# Mutating a minibinder against a CheY-like receiver domain

The surface covered by this binder combined helices and neighbouring loops, with hydrophobic side chains lying among charged ones. It belonged to a CheY-like response regulator receiver domain protein from Desulfatibacillum.

Target sequence: MDMPEILIIDDEKEICTIFKMTLERAGYSVRAAQDGDEGIRLLKEKPVDLLIVDIIMPDKDGIETIVETRKNSPHVKIMAVSGGGRISSNEYLRMAKTLGANVTLEKPVTRDVLLSTVKELLG

Starting minibinder, 65 residues: MTPLERLKEMSREFDEGDGDPQEILNEVLRYFAATENDVPDEDWEEAKRVFFSLTDRIIRRIRAQ

Here is the predicted structure of the unmutated complex.
């Protein structure tokens, strides 16, 4: 085991692309899913060291993904991200933290913040 | 039925039922995400209160399992 494995779950393809490129350049192995059902299937296929999950997705709830990950893979680190809508991202991120996210970040997440936060979580 | 009225109905259904709290949480979150921009401004603060009160109660039940 040489390279930390990161799974990104975010329905915005551009976010997945940017995060994946940034993290791969930093030496991580990265997979991406655009909905929670795909994300859960990928979690089951291969161990993950870090899950990065958008908690607001139209078809699949990032909160439900956090709950299932904590039940099934309790050692996986979880970074929850959220953009604001009419409800502030702070309120959704509080839910994620209560359900077991290790860190919560508000979108937009800059490259520097992404990298430093991942490094803190994975060492 | 307004989004506020539907949220209140979902809240009542959760309190009176014994369904799977994870499935109910997903349903509530999807509903609110789909309808939040359709909530009239005069209903907004109450809709938020009902939504977060409901999700907090569901989450407490999930954590109790």
């Amino acid at each position: 085991m040489d390279m930390p494995e990161i799974l990104i779950i975010d329905d915005e393809k551009e976010i997945c692309t940017i995060f994946k490129m940034t993290l791969e350049r930093a030496g991580y192995s990265v997979r991406a899913a655009q909905d929670g059902d795909e994300g859960i299937r990928l979690l089951k296929e291969k161990p993950v060291d870090l899950l990065i999950v958008d908690i607001i997705m139209p078809d699949k709830d990032g909160i439900e993904t956090i709950v299932e990950t904590r039940k099934n893979s309790p050692h996986v680190k979880i970074m929850a991200v959220s953009g604001g809508g009419r409800i502030s991202s702070n309120e959704y991120l509080r839910m994620a933290k209560t359900l077991g996210a290790n860190v919560t970040l508000e979108k937009p997440v800059t490259r520097d913040v992404l990298l430093s936060t991942v490094k803190e979580l994975l060492g | 039925m307004t989004p506020l009225e539907r949220l209140k109905e979902m809240s009542r259904e959760f309190d009176e039922g014994d369904g799977d709290p994870q499935e109910i949480l997903n349903e509530v979150l999807r509903y609110f995400a789909a309808t939040e921009n359709d909530v009239p401004d005069e209903d907004w603060e109450e809709a938020k209160r009902v939504f977060f009160s409901l999700t907090d109660r569901i989450i407490r039940r999930i954590r109790a399992q």

All structures and effects on binding described here were computed, and none was measured. The starting design could not be placed reliably on the target. Each new design was made from the running best and compared with it, and every mutation was in the binder.

## Asp18 to Asn

Changing Asp18 to Asn left predicted binding about the same. The mutation removed a negative charge from a loop, but the binder's position remained uncertain, leaving no contacts to interpret. The starting design stayed the running best.

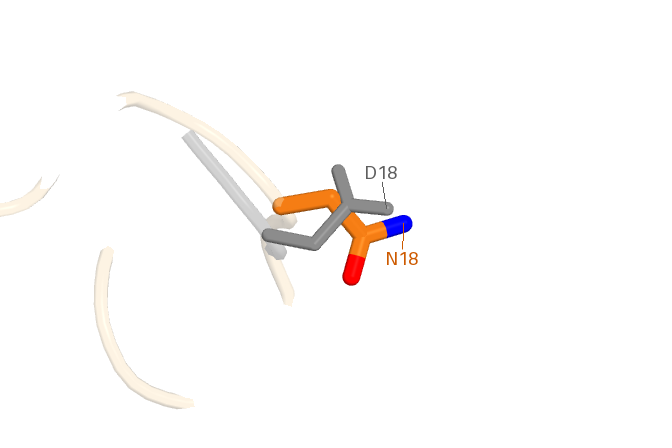
Asp18 to Asn, with the old binder laid onto the new pose and no target residue near enough to draw; close-ups show old side chains in gray, new ones in orange and target residues in blue. The close-ups each come from a single predicted structure, whose polar contacts are dashed; the text counts only contacts that most of the models share.

## Gln22 to Leu and Glu23 to Pro

Together, Gln22 to Leu and Glu23 to Pro in helix 2 were predicted to strengthen binding. The binder now took a defined position, with Leu22 against the target's Glu64 and Val67, while Pro23 made no consistent contact. Leucine plausibly suited the nonpolar valine, though proline may also have shaped the helix. Both mutations were carried forward.

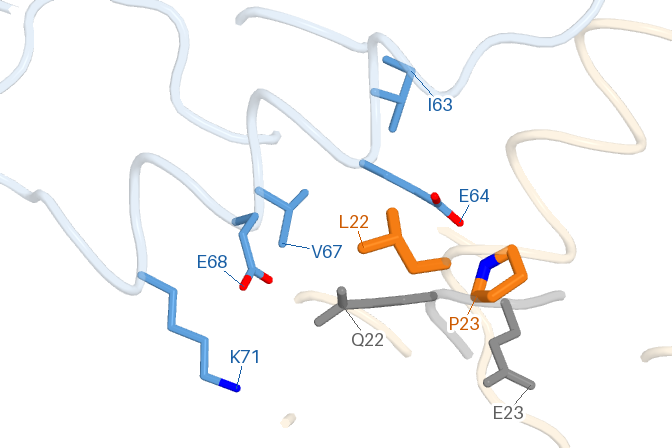
Gln22 to Leu and Glu23 to Pro, with target residues including Ile63, Glu64 and Val67.

## Asn26 to Tyr and Trp44 to Asp

With Asn26 to Tyr in helix 2 and Trp44 to Asp in helix 3, predicted binding was much weaker. Asn26 had rested against the target's Asp61, and Trp44 against its Arg86 and Ile87; now the binder could not be placed reliably. Crowding by tyrosine or loss of tryptophan's broad ring could have been responsible. Neither mutation was kept.

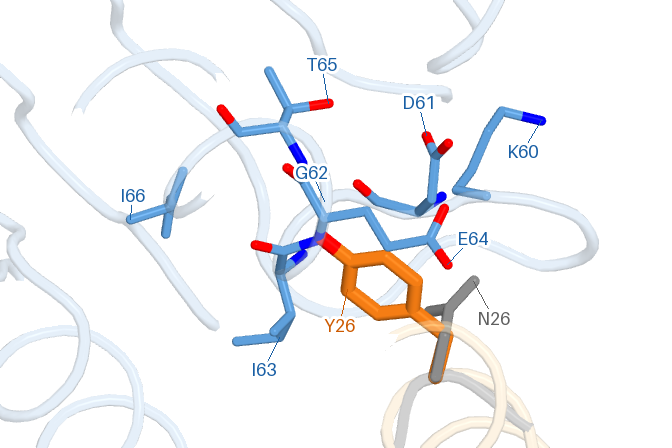
Asn26 to Tyr, laid onto the earlier design's pose, with target residues including Asp61 and Glu64.

## Asn26 to Gly and Asn37 to Tyr

The design combining Asn26 to Gly and Asn37 to Tyr, both in helix 2, was expected to be a stronger binder. Glycine gave up asparagine's packing and only grazed the target's Asp61 and Glu64. Where Asn37 had brushed the target's Arg86, tyrosine lay against Gly85 and Arg86 and hydrogen-bonded to the arginine's backbone. That closer fit offered a likely explanation, but neither mutation was tested alone. Both entered the running best.

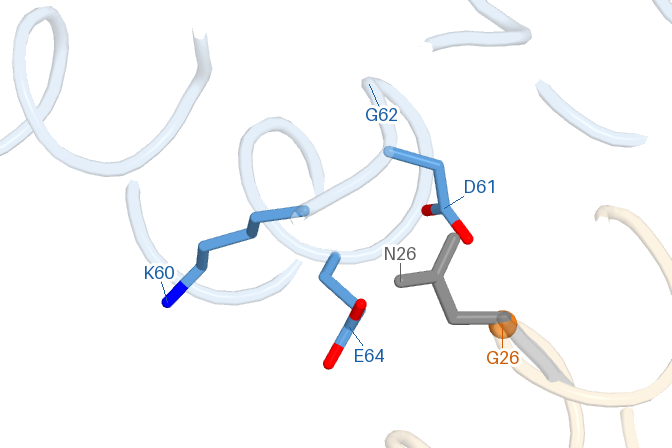
Asn26 to Gly, with target Lys60, Asp61, Gly62 and Glu64.

## Phe32 to Tyr

Mutating Phe32 to Tyr in helix 2 was expected to hurt binding. Both rings met the target's Ile87, so the contacts did not explain the loss. The added hydroxyl may have been poorly accommodated in nonpolar surroundings. Phenylalanine stayed.

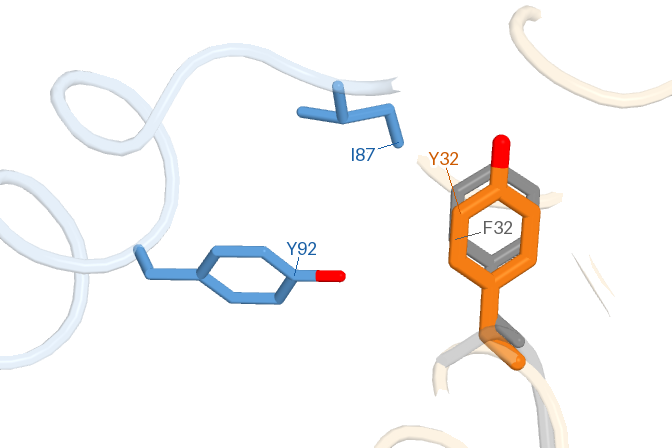
Phe32 to Tyr, with target Ile87 and Tyr92.

## Arg63 to Leu

In helix 3, Arg63 to Leu was predicted to boost binding. Arginine had leaned on the target's Thr98 and hydrogen-bonded to its backbone, whereas leucine met the target's Leu99. Pairing hydrophobic side chains apparently outweighed the lost hydrogen bond, and the mutation was kept.

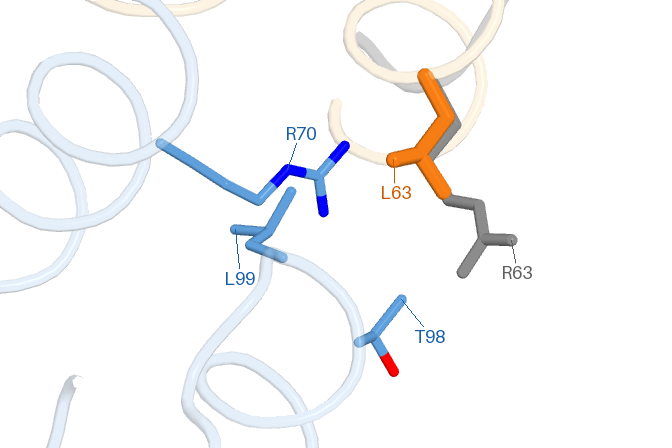
Arg63 to Leu, with target Arg70, Thr98 and Leu99.

## Val39 to Thr

The loop mutation Val39 to Thr was expected to make little difference. Either residue hydrogen-bonded to the target's Arg86 through its own backbone, which may explain the tolerance. The binder's Glu36 lost its hydrogen bond to the target's Ile87 backbone at no evident cost. Valine was retained.

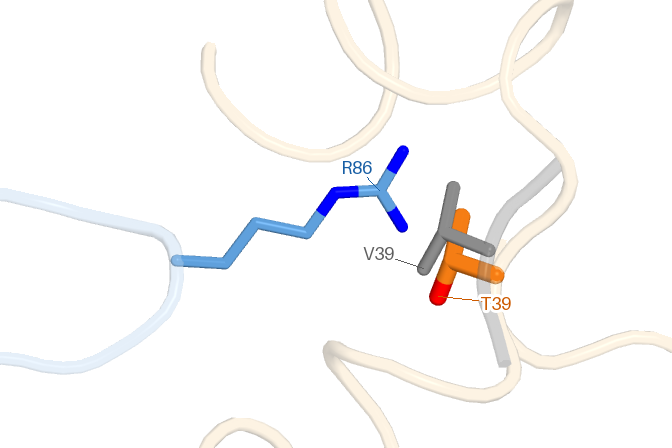
Val39 to Thr, with target Arg86.

## Tyr37 to Gln and Asp41 to Trp

Pairing Tyr37 to Gln in helix 2 with Asp41 to Trp in helix 3 was predicted to weaken binding. Glutamine still touched the target's Arg86 but lost the hydrogen bond to its backbone and the contact with Gly85. Tryptophan only skimmed that arginine, where aspartate had formed a salt bridge. Either loss could have mattered, and both mutations were dropped.

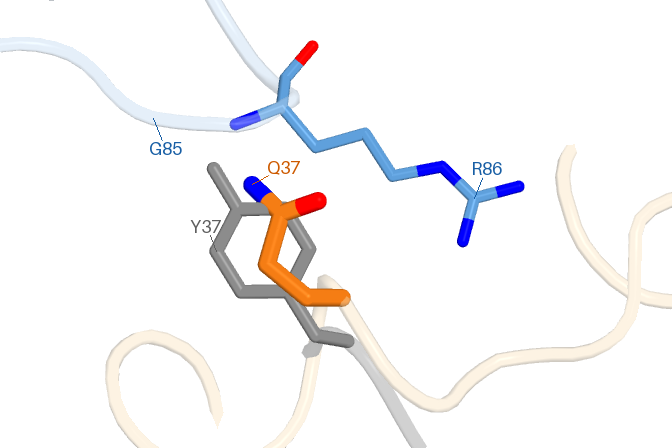
Tyr37 to Gln, with target Gly85 and Arg86.

## Leu22 to Phe

Changing Leu22 to Phe in helix 2 was predicted to diminish binding sharply. Leucine had fitted against the target's Glu64 and Val67, but with phenylalanine the whole binder's placement became uncertain. Since both are hydrophobic, the ring's size or shape was probably the obstacle. Leucine remained.

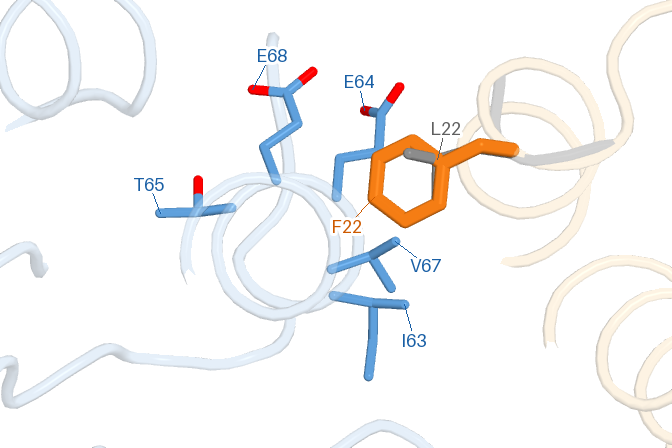
Leu22 to Phe, laid onto the earlier design's pose, with target residues including Glu64 and Val67.

## Phe52 to Leu

Predicted binding was stronger after mutating Phe52 to Leu in helix 3. Leucine preserved contact with the target's Ile87 and Glu91 but no longer reached Met95, while the binder's Phe51 gained contact with Ile87. The smaller side chain may have let its neighbour settle closer. This design became the running best.

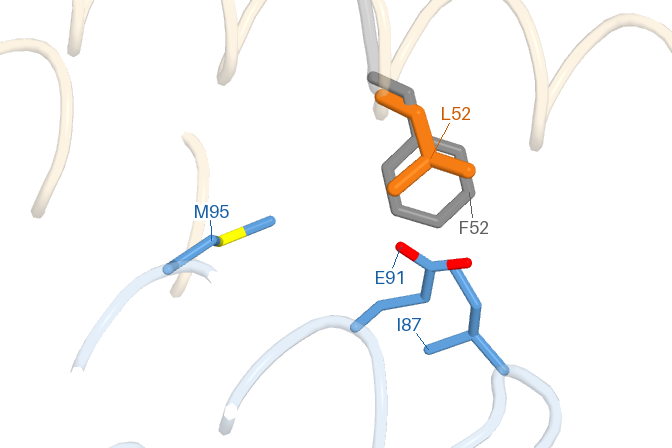
Phe52 to Leu, with target Ile87, Glu91 and Met95.

## Pro40 to His

The loop mutation Pro40 to His left predicted binding essentially unchanged. Both residues made only glancing contact with the target's Arg86, suggesting a peripheral position. Proline stayed.

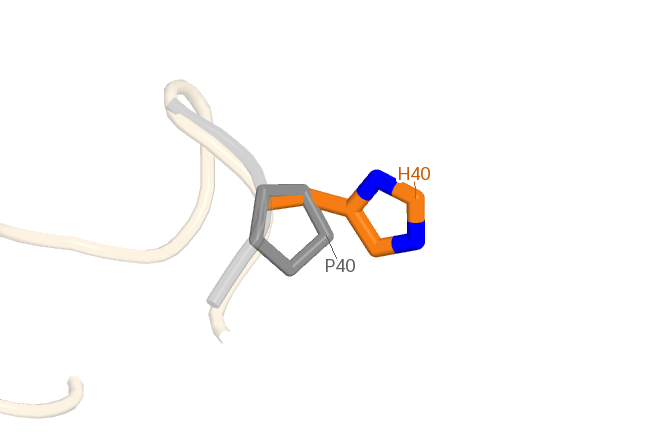
Pro40 to His, with no target residue near enough to draw.

## Arg30 to Leu and Glu36 to Thr

With Arg30 to Leu and Glu36 to Thr in helix 2, the design was expected to be a far weaker binder. Leucine still met the target's Pro58 but could not replace the salt bridge to Asp61. Threonine kept the packing and the bond from its own backbone to the target's Arg86, but lost contact with Gly85 and the hydrogen bonds to the Arg86 and Ile87 backbones. The two mutations' effects could not be separated, and both were discarded.

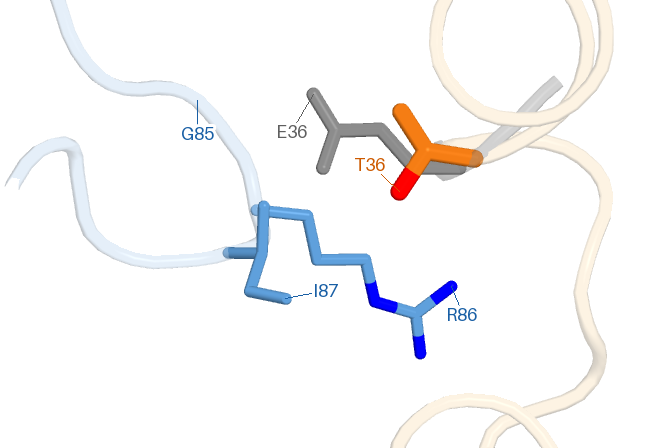
Glu36 to Thr, with target Gly85, Arg86 and Ile87.

## Val39 to Ala

Trimming Val39 to Ala was expected neither to help nor to hurt. As with threonine, the loop's backbone still bonded to the target's Arg86, again suggesting that the side chain mattered little. The running best was unchanged.

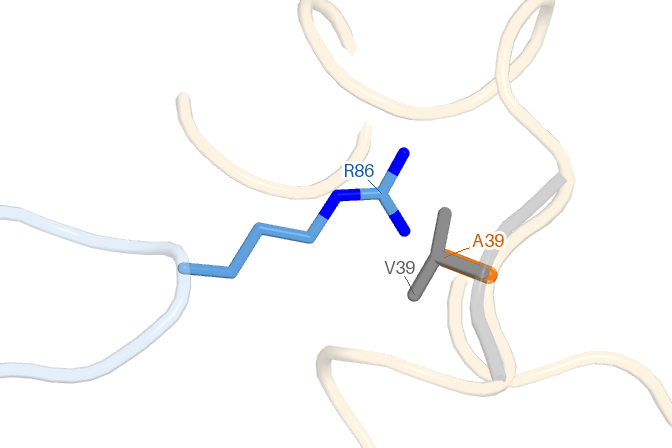
Val39 to Ala, with target Arg86.

## Leu29 to Phe

In helix 2, Leu29 to Phe was predicted to weaken binding. Leucine had nestled among the target's Ile56, Ile63, Tyr92 and Met95. Phenylalanine kept those partners and added Ile55, but the binder's Phe51 lost contact with Met95. The larger ring may have disturbed neighbouring packing, and it was not adopted.

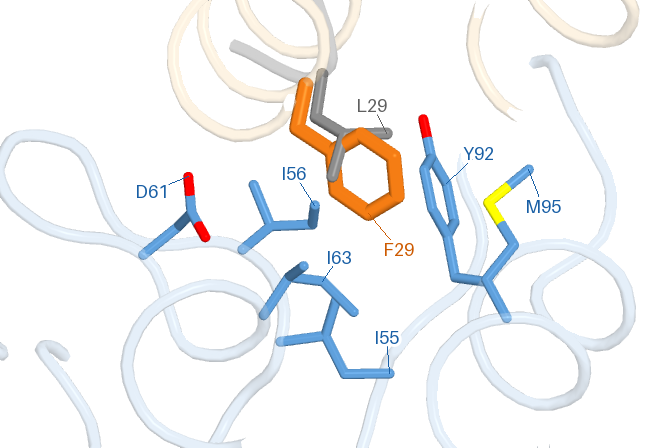
Leu29 to Phe, with target residues including Ile55, Ile56, Ile63, Tyr92 and Met95.

## Glu36 to Asp

Shortening Glu36 to Asp in helix 2 gave similar predicted binding. Aspartate preserved the packing and hydrogen bonds with the target's Arg86 but lost the contacts with Gly85 and Ile87. The binder's Tyr37 gained a hydrogen bond to the Gly85 backbone, perhaps compensating. Glutamate was retained.

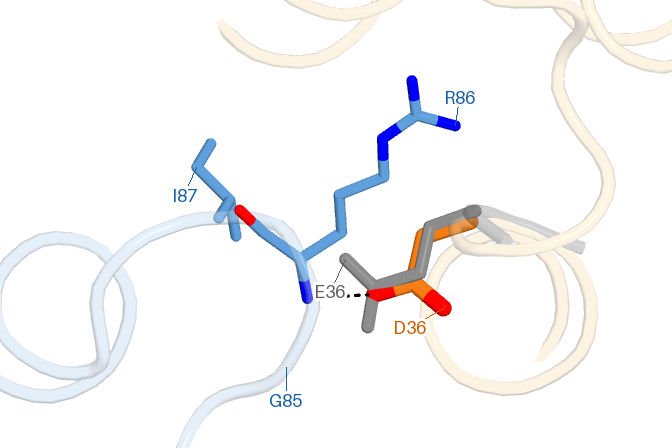
Glu36 to Asp, with target Gly85, Arg86 and Ile87.

## Lys48 to Tyr

Mutating Lys48 to Tyr in helix 3 was expected to hurt binding. Tyrosine kept lysine's contact with the target's Ile87 and added a hydrogen bond to Glu91, but the binder's Leu52 lost touch with Ile87. The new bond may have been worth less than that packing. Lysine stayed.

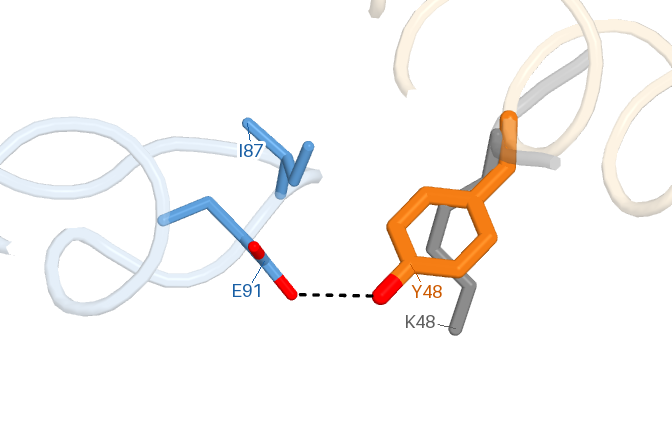
Lys48 to Tyr, with target Ile87 and Glu91.

## The final design and what the target wanted

The overall best carried Gln22 to Leu, Glu23 to Pro, Asn26 to Gly, Asn37 to Tyr, Phe52 to Leu and Arg63 to Leu. Its interface was modelled with confidence, and its predicted binding was far stronger than the starting design's.

Final sequence: MTPLERLKEMSREFDEGDGDPLPILGEVLRYFAATEYDVPDEDWEEAKRVFLSLTDRIIRRILAQ

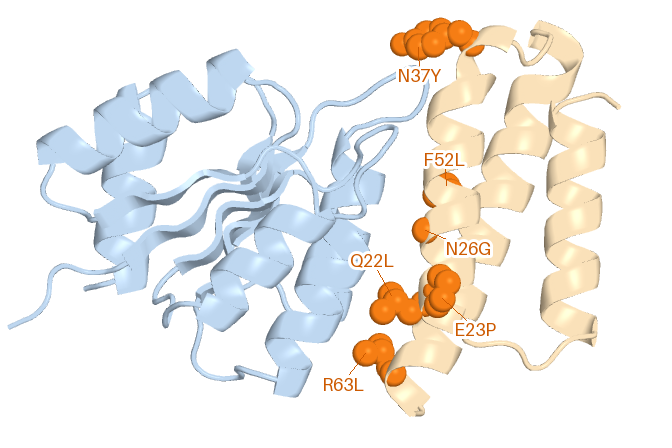
The final complex, with the target pale blue, the binder pale orange and side chains that differ from the start as orange spheres.

On the target's hydrophobic surface, the predictions favored leucine at binder positions 22 (against Val67), 29 (among Ile56, Ile63, Tyr92 and Met95), 52 (against Ile87) and 63 (against Leu99). The binder's aromatic Phe32, Trp44 and Phe51 also gathered around Ile87.

For the target's loops, the favored design offered polar partners: Arg30 for the target's Asp61, and Asp41, Tyr37 and an acidic residue at 36 for its Arg86. Support for these came mostly from paired mutations. Binder positions 39 and 40 tolerated the replacements tried.

The predictions disfavored phenylalanine at binder positions 22, 29 and 52, tyrosine at 32 and 48, and the paired mutations that removed Trp44 or a salt bridge. Overall, they appeared to reward side chains that fitted alongside their neighbours more than larger ones with extra contacts.